A nanobody against a DUF4160 domain-containing protein

The starting design is a 113-residue nanobody (VHH) that sets its three CDRs and part of its framework against a mostly helical, acidic patch on the target, a DUF4160 domain-containing protein from the Bacteroidota/Chlorobiota group. All structures and binding outcomes here are computed predictions, and none comes from an assay.

Target sequence: MPKLLIIGKFVFTIFSADIEEKRRHVHIISKKGRKYIVAKIWLEPNIEVEKTGNFSKEEINTILKLIEENSVIINEQLDLFYKGEKVKSIKLK

Starting design: DVQLVESGGGLVQPGGSLRLSCAASESIFKRFGMAWYRQGPGEQRELVAVIYTSGSTLYADSVKGRFTISRDNAKNMVYLLMSNLRPEDTAVYYCNRNGRAPWGQGTQVTVSS

Predicted starting complex, target first:
């Protein structure tokens, strides 16, 4: 499971099993108590929530803004994933 | 509907300087980090620099210390100041919000003696 981008408590990732899915998307993982919660957000044709994954509405709005601000880096990392290249995680503040 | 317009390219000698401009719509400018890309002859398009809405920046290793990306929030403009230009900087330069189509026409930079 390559980690694309890490911002605060949010881990933006893509599952290796999703290599066959050609519609660009990301999963967002975060810790909630002793469990991890996972959202799925489509990037094409527009940024669109597929699954909120037990994130609050406020957290989803934050995630959407982070995706908008970081679309360049997220898409660069996804390009590496779809080419079959190693994806090195990028940490931002 | 993409509303990004690149300008400011030209012919310069090695060691010279040039400033590229990108006019963006207010809606894109306020929401997205903005980037410059370039594509040289026969090459794949590559990321050059990113500026976030916060003003924070990232640069490709090949241009660090020579190029400066900046933004003018009053005019919704993004700039790329290129200094100490080299022949390998010759490319069409593109402004973009997400690294994906659609792409503008770009602006040609040619560094040659």

Numbering is sequential along each chain and follows no antibody scheme. In the binder's CDR1, R31 forms a salt bridge with target E68, F32 rests against the same glutamate, and G33 makes a backbone-to-backbone hydrogen bond with target E69. Binder T53 also hydrogen-bonds to E69, while binder A35, L47 and L58 cover target V72 and I73. In CDR3, N98 meets target S71 and N75, and R100 forms salt bridges with target E44 and D79. Each trial edits the best binder so far, called the parent.

Trial 1 is G33E, which is predicted to hinder binding severely. The glycine bonds to the backbone of target E69, whereas the variant has no reliable placement. Two backbones this close probably leave little room for a large side chain, and nearby target glutamates may repel the added charge.

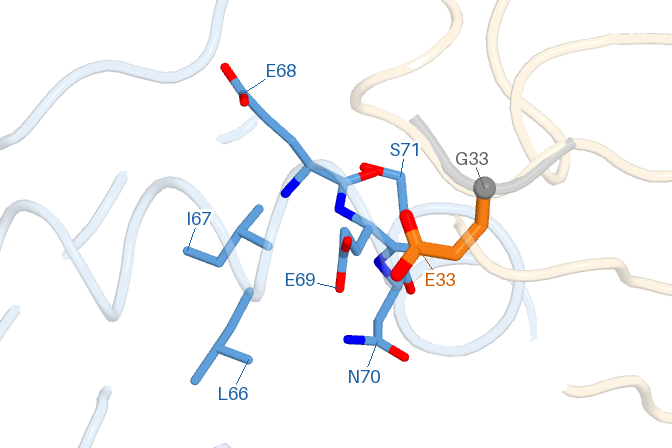
G33E laid onto the parent's pose near target E68, E69 and N70, with the old residue gray, the new side chain orange and target residues blue. The close-ups each come from a single predicted structure, whose polar contacts are dashed; the text counts only contacts that most of the models share.

In trial 2, G33H brings a steep decline in predicted affinity. The glycine's bond to target E69 again gives way to an uncertain pose. Histidine is usually uncharged, so bulk or lost backbone flexibility explains the two results better than charge alone.

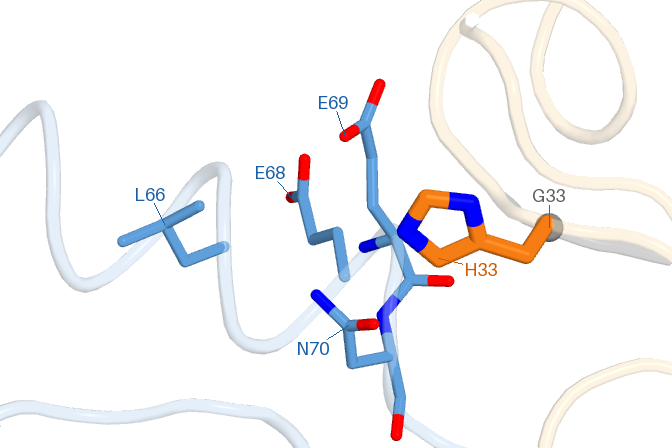
G33H laid onto the parent's pose, with target L66, E68, E69 and N70.

Trial 3 applies R31W, which is expected to be highly detrimental to binding. Arginine pairs with target E68, and the tryptophan variant finds no dependable pose. A large neutral ring cannot replace that salt bridge, which may account for the loss.

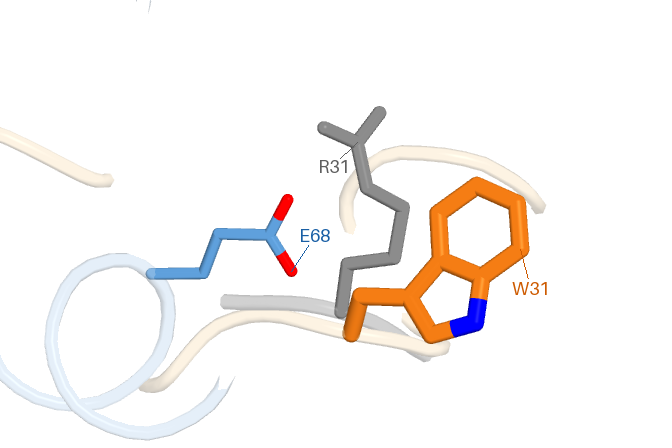
R31W laid onto the parent's pose beside target E68.

The trial 4 variant, G99V, has far lower computed affinity than the parent. This CDR3 glycine only grazes target V72, yet with valine the binder cannot be placed reliably. A branched, nonpolar group may fit poorly beside polar target N75, E76 and D79.

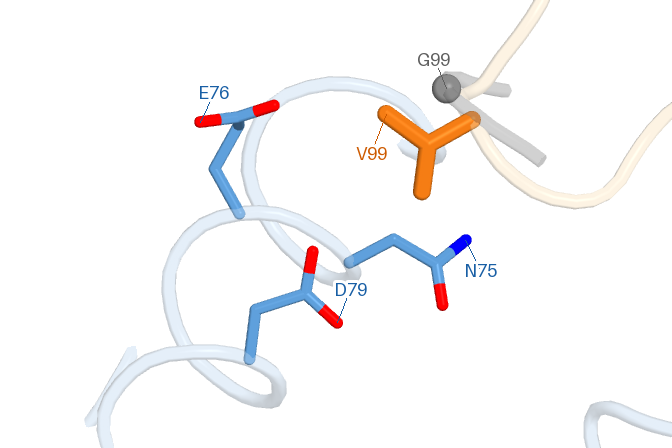
G99V overlaid on the parent's pose, with target N75, E76 and D79.

In trial 5, R100T greatly hinders modelled binding. Arginine lies against target R24 and N75 and reaches both E44 and D79, two attractions that seem to outweigh the like charge of R24. The variant's pose is uncertain, but threonine is short and neutral and can form neither salt bridge.

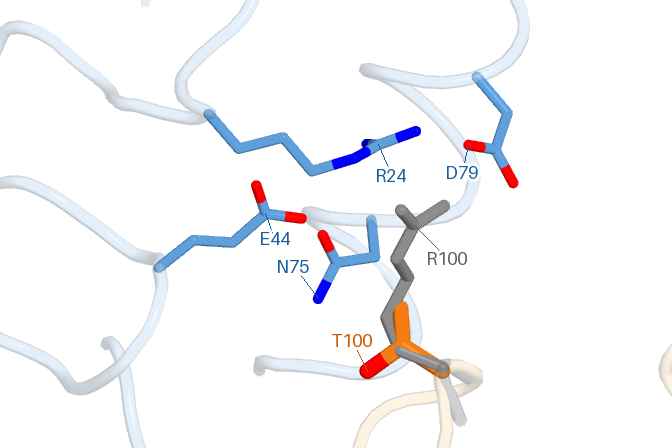
R100T overlaid on the parent's pose, with target R24, E44, N75 and D79.

With F32D in trial 6, predicted affinity falls far below the parent's. The phenylalanine ring leans on target E68, and no clear binding mode emerges without it. Aspartate presumably both removes packing surface and sets a negative charge against that glutamate.

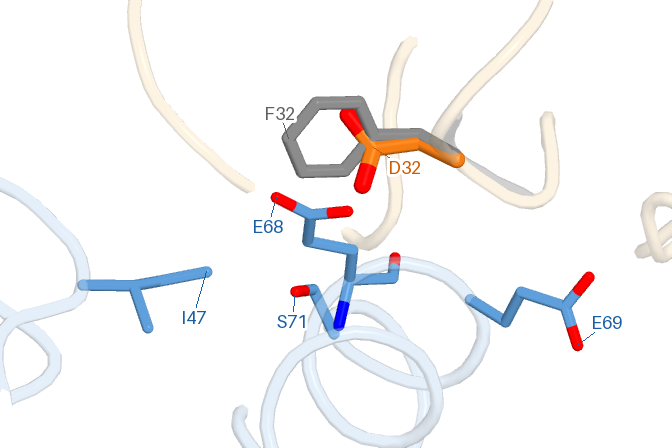
F32D overlaid on the parent's pose, with target I47, E68, E69 and S71.

Trial 7, R100K, is predicted to be detrimental to binding. Lysine keeps the charge that arginine offers target E44 and D79, and the setback is smaller than with threonine, but the pose is still unreliable. Charge appears to be only part of the need, with arginine's reach and broad, forked tip perhaps supplying the rest.

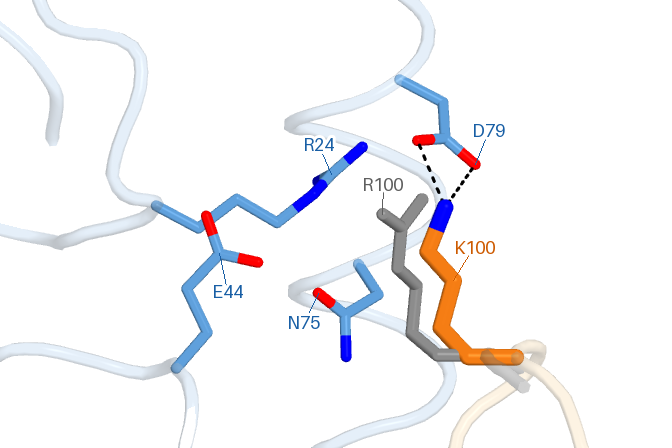
R100K among target R24, E44, N75 and D79.

In trial 8, the L58N variant has lower predicted affinity than the parent. Leucine makes a hydrophobic contact with target I73, while the variant has no trustworthy pose. Asparagine is similar in size but polar, and is probably a poor partner for isoleucine. The starting design remains the parent.

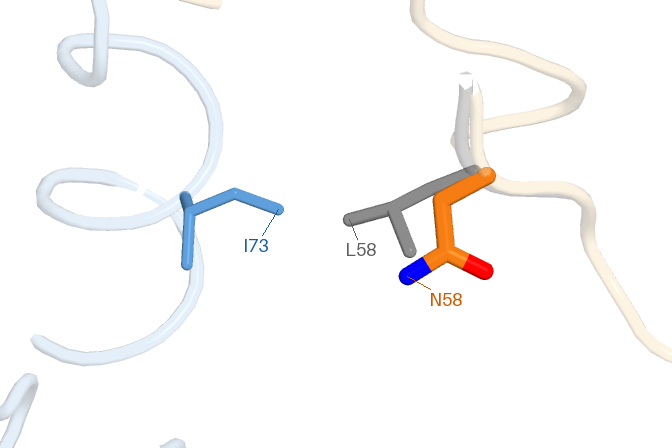
L58N laid onto the parent's pose next to target I73.

Trial 9 is N98I, which is expected to hinder binding badly. Asparagine sits against target S71 and has a backbone hydrogen bond with target N75. The variant cannot be positioned with confidence, which suggests that a branched hydrophobic side chain does not suit this polar spot. The edit is dropped.

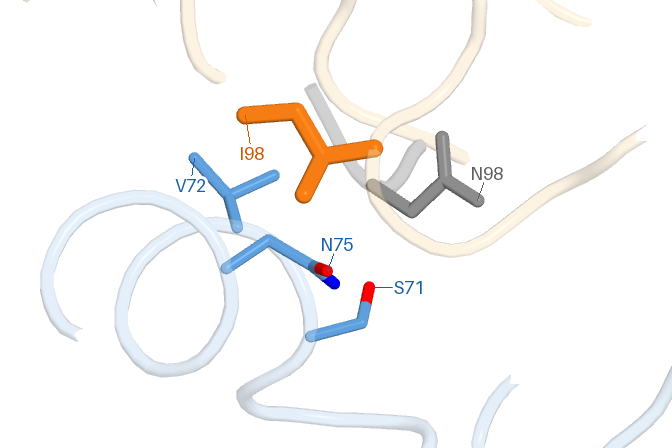
N98I with target S71, V72 and N75.

In trial 10, G99S improves predicted affinity over the parent. Where glycine only brushes target V72, serine hydrogen-bonds to that residue's backbone, and it also touches and hydrogen-bonds to target E76. Elsewhere, binder R31 and F32 gain packing against target E68 and S71 respectively, and binder T53 adds a backbone hydrogen bond to target E69. Set beside the valine result, this suggests room for a small side chain that can join the surrounding polar groups. G99S is carried forward.

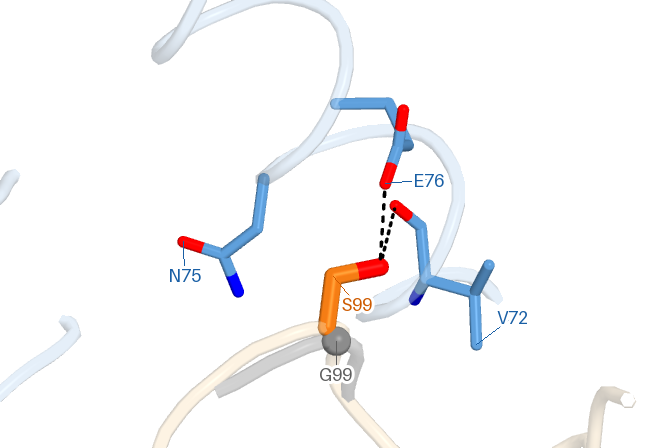
G99S with target V72, N75 and E76.

Trial 11 applies Y52M, predicted to be neutral for binding. Tyrosine lies against target E69 and N70, whereas methionine contacts target I73, against which binder L58 also gains packing. Meanwhile binder T53 loses its packing and backbone hydrogen bond with target E69, and binder R100 loses its salt bridge with target E44. The hydrophobic gains may roughly offset these losses, and the parent keeps Y52.

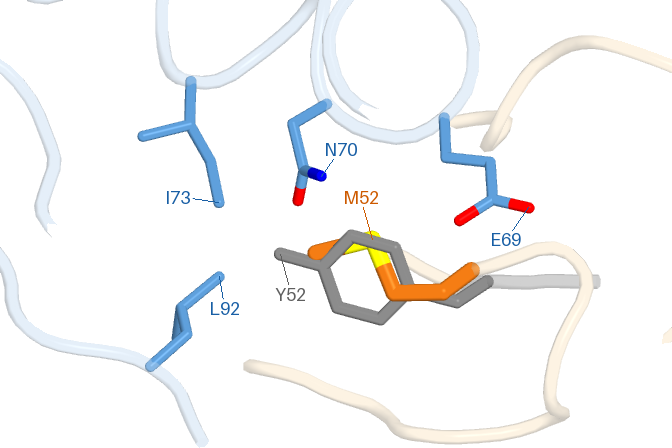
Y52M with target E69, N70, I73 and L92.

The trial 12 variant, N98D, has higher computed affinity than the parent. Aspartate keeps asparagine's packing against target S71, adds a hydrogen bond to it, and rests against target N75 in place of the earlier backbone bond. Neighbouring contacts shift too. Binder S99 trades its hydrogen bonds with target V72 and E76 for one with D79, the backbone bond of binder G33 moves from target E69 to E68, and binder V50 settles against target V72.

An added negative charge might seem unsuited to an acidic surface, but its immediate partners here are neutral and polar. Unlike isoleucine, aspartate preserves asparagine's shape and accepts hydrogen bonds well, which plausibly explains the gain. N98D joins G99S in the parent.

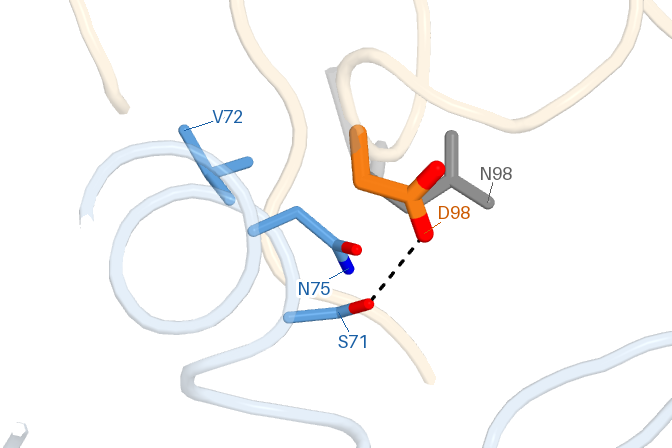
N98D with target S71, V72 and N75.

In trial 13, S56T hinders modelled binding. Neither serine nor threonine holds a lasting contact with the target from this CDR2 position. Binder G33 loses its backbone bond to target E68, although binder Q44 gains a hydrogen bond to target K83 and binder L58 gains packing against target I73. The effect seems indirect, and these mixed changes do not clearly explain it. The parent is unchanged.

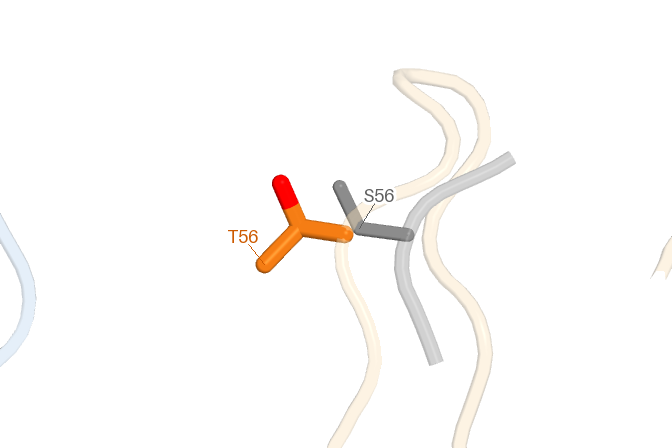
S56T, with no target residue close enough to be drawn.

With M34L in trial 14, predicted affinity rises above the parent's. Methionine and leucine both make only glancing contact with target V72, so direct packing does not explain the gain. The backbone bond of the adjacent binder G33 returns from target E68 to E69, and the less flexible leucine may help set the shape of CDR1. M34L is carried forward with N98D and G99S.

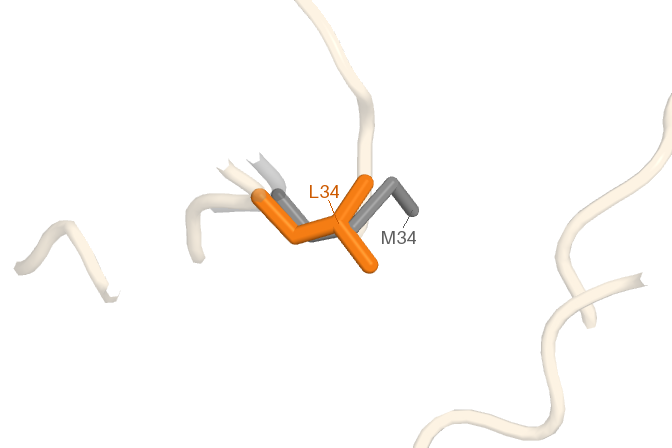
M34L, with no target residue near enough to appear.

Trial 15, F32Y, is expected to be neutral for binding. In this parent, phenylalanine contacts target I47, E68 and S71, and tyrosine keeps the latter two. Given the large predicted loss with aspartate, the aromatic ring seems to be what matters, with the hydroxyl adding no clear benefit. F32 stays.

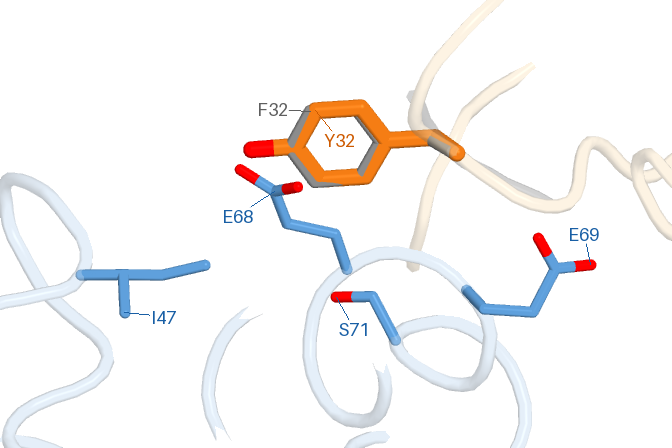
F32Y with target I47, E68, E69 and S71.

In trial 16, the S54R variant has predicted affinity similar to the parent's. Serine makes no consistent target contact, and arginine only skims target E69 without forming a salt bridge. A positive charge near an acidic patch apparently adds little here without a firm partner. The edit is not kept.

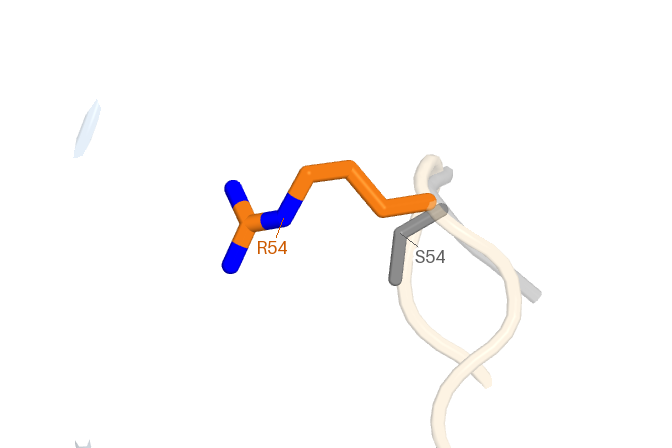
S54R, with no target residue within drawing range.

The best design overall is the trial 14 variant, carrying M34L, N98D and G99S. It is predicted to bind far better than the starting design, and its interface is modelled with confidence.

Final design: DVQLVESGGGLVQPGGSLRLSCAASESIFKRFGLAWYRQGPGEQRELVAVIYTSGSTLYADSVKGRFTISRDNAKNMVYLLMSNLRPEDTAVYYCNRDSRAPWGQGTQVTVSS

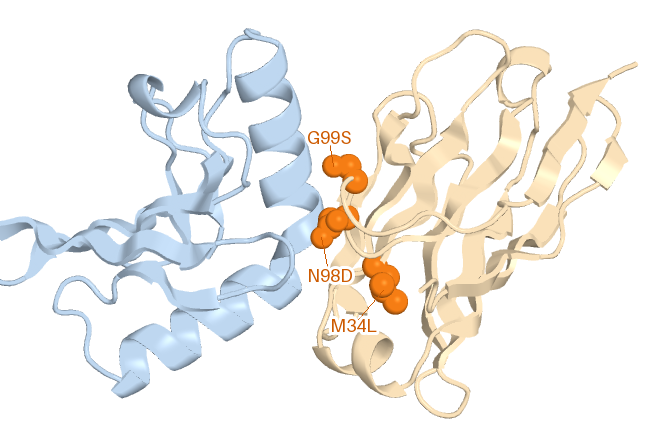
The whole final complex, with the target pale blue, the binder pale orange and the side chains that differ from the start as orange spheres.

For this target, the predictions favor a hydrophobic centre flanked by well-placed polar and charged groups. Binder A35, L47 and V50 cover target V72, and binder L58 covers target I73, where leucine is preferred to asparagine. Around target E68 and E69, the favored CDR1 has arginine at 31 for the salt bridge, an aromatic ring at 32, glycine at 33 for a close backbone approach, and leucine at 34. Binder T53 hydrogen-bonds to target E69, while binder position 52 accepts tyrosine or methionine. In CDR3, the predictions favor aspartate at 98 facing target S71, serine at 99 facing target D79, and arginine at 100, which in the final design pairs with target E44.

The same predictions argue against large side chains at binder position 33, an acid at 32, branched hydrophobic residues at 98 or 99, threonine at 56, and giving up the arginine at 31 or 100, even for lysine at the latter. They favor small changes in side-chain size that keep these anchors and refine the hydrogen bonds around them.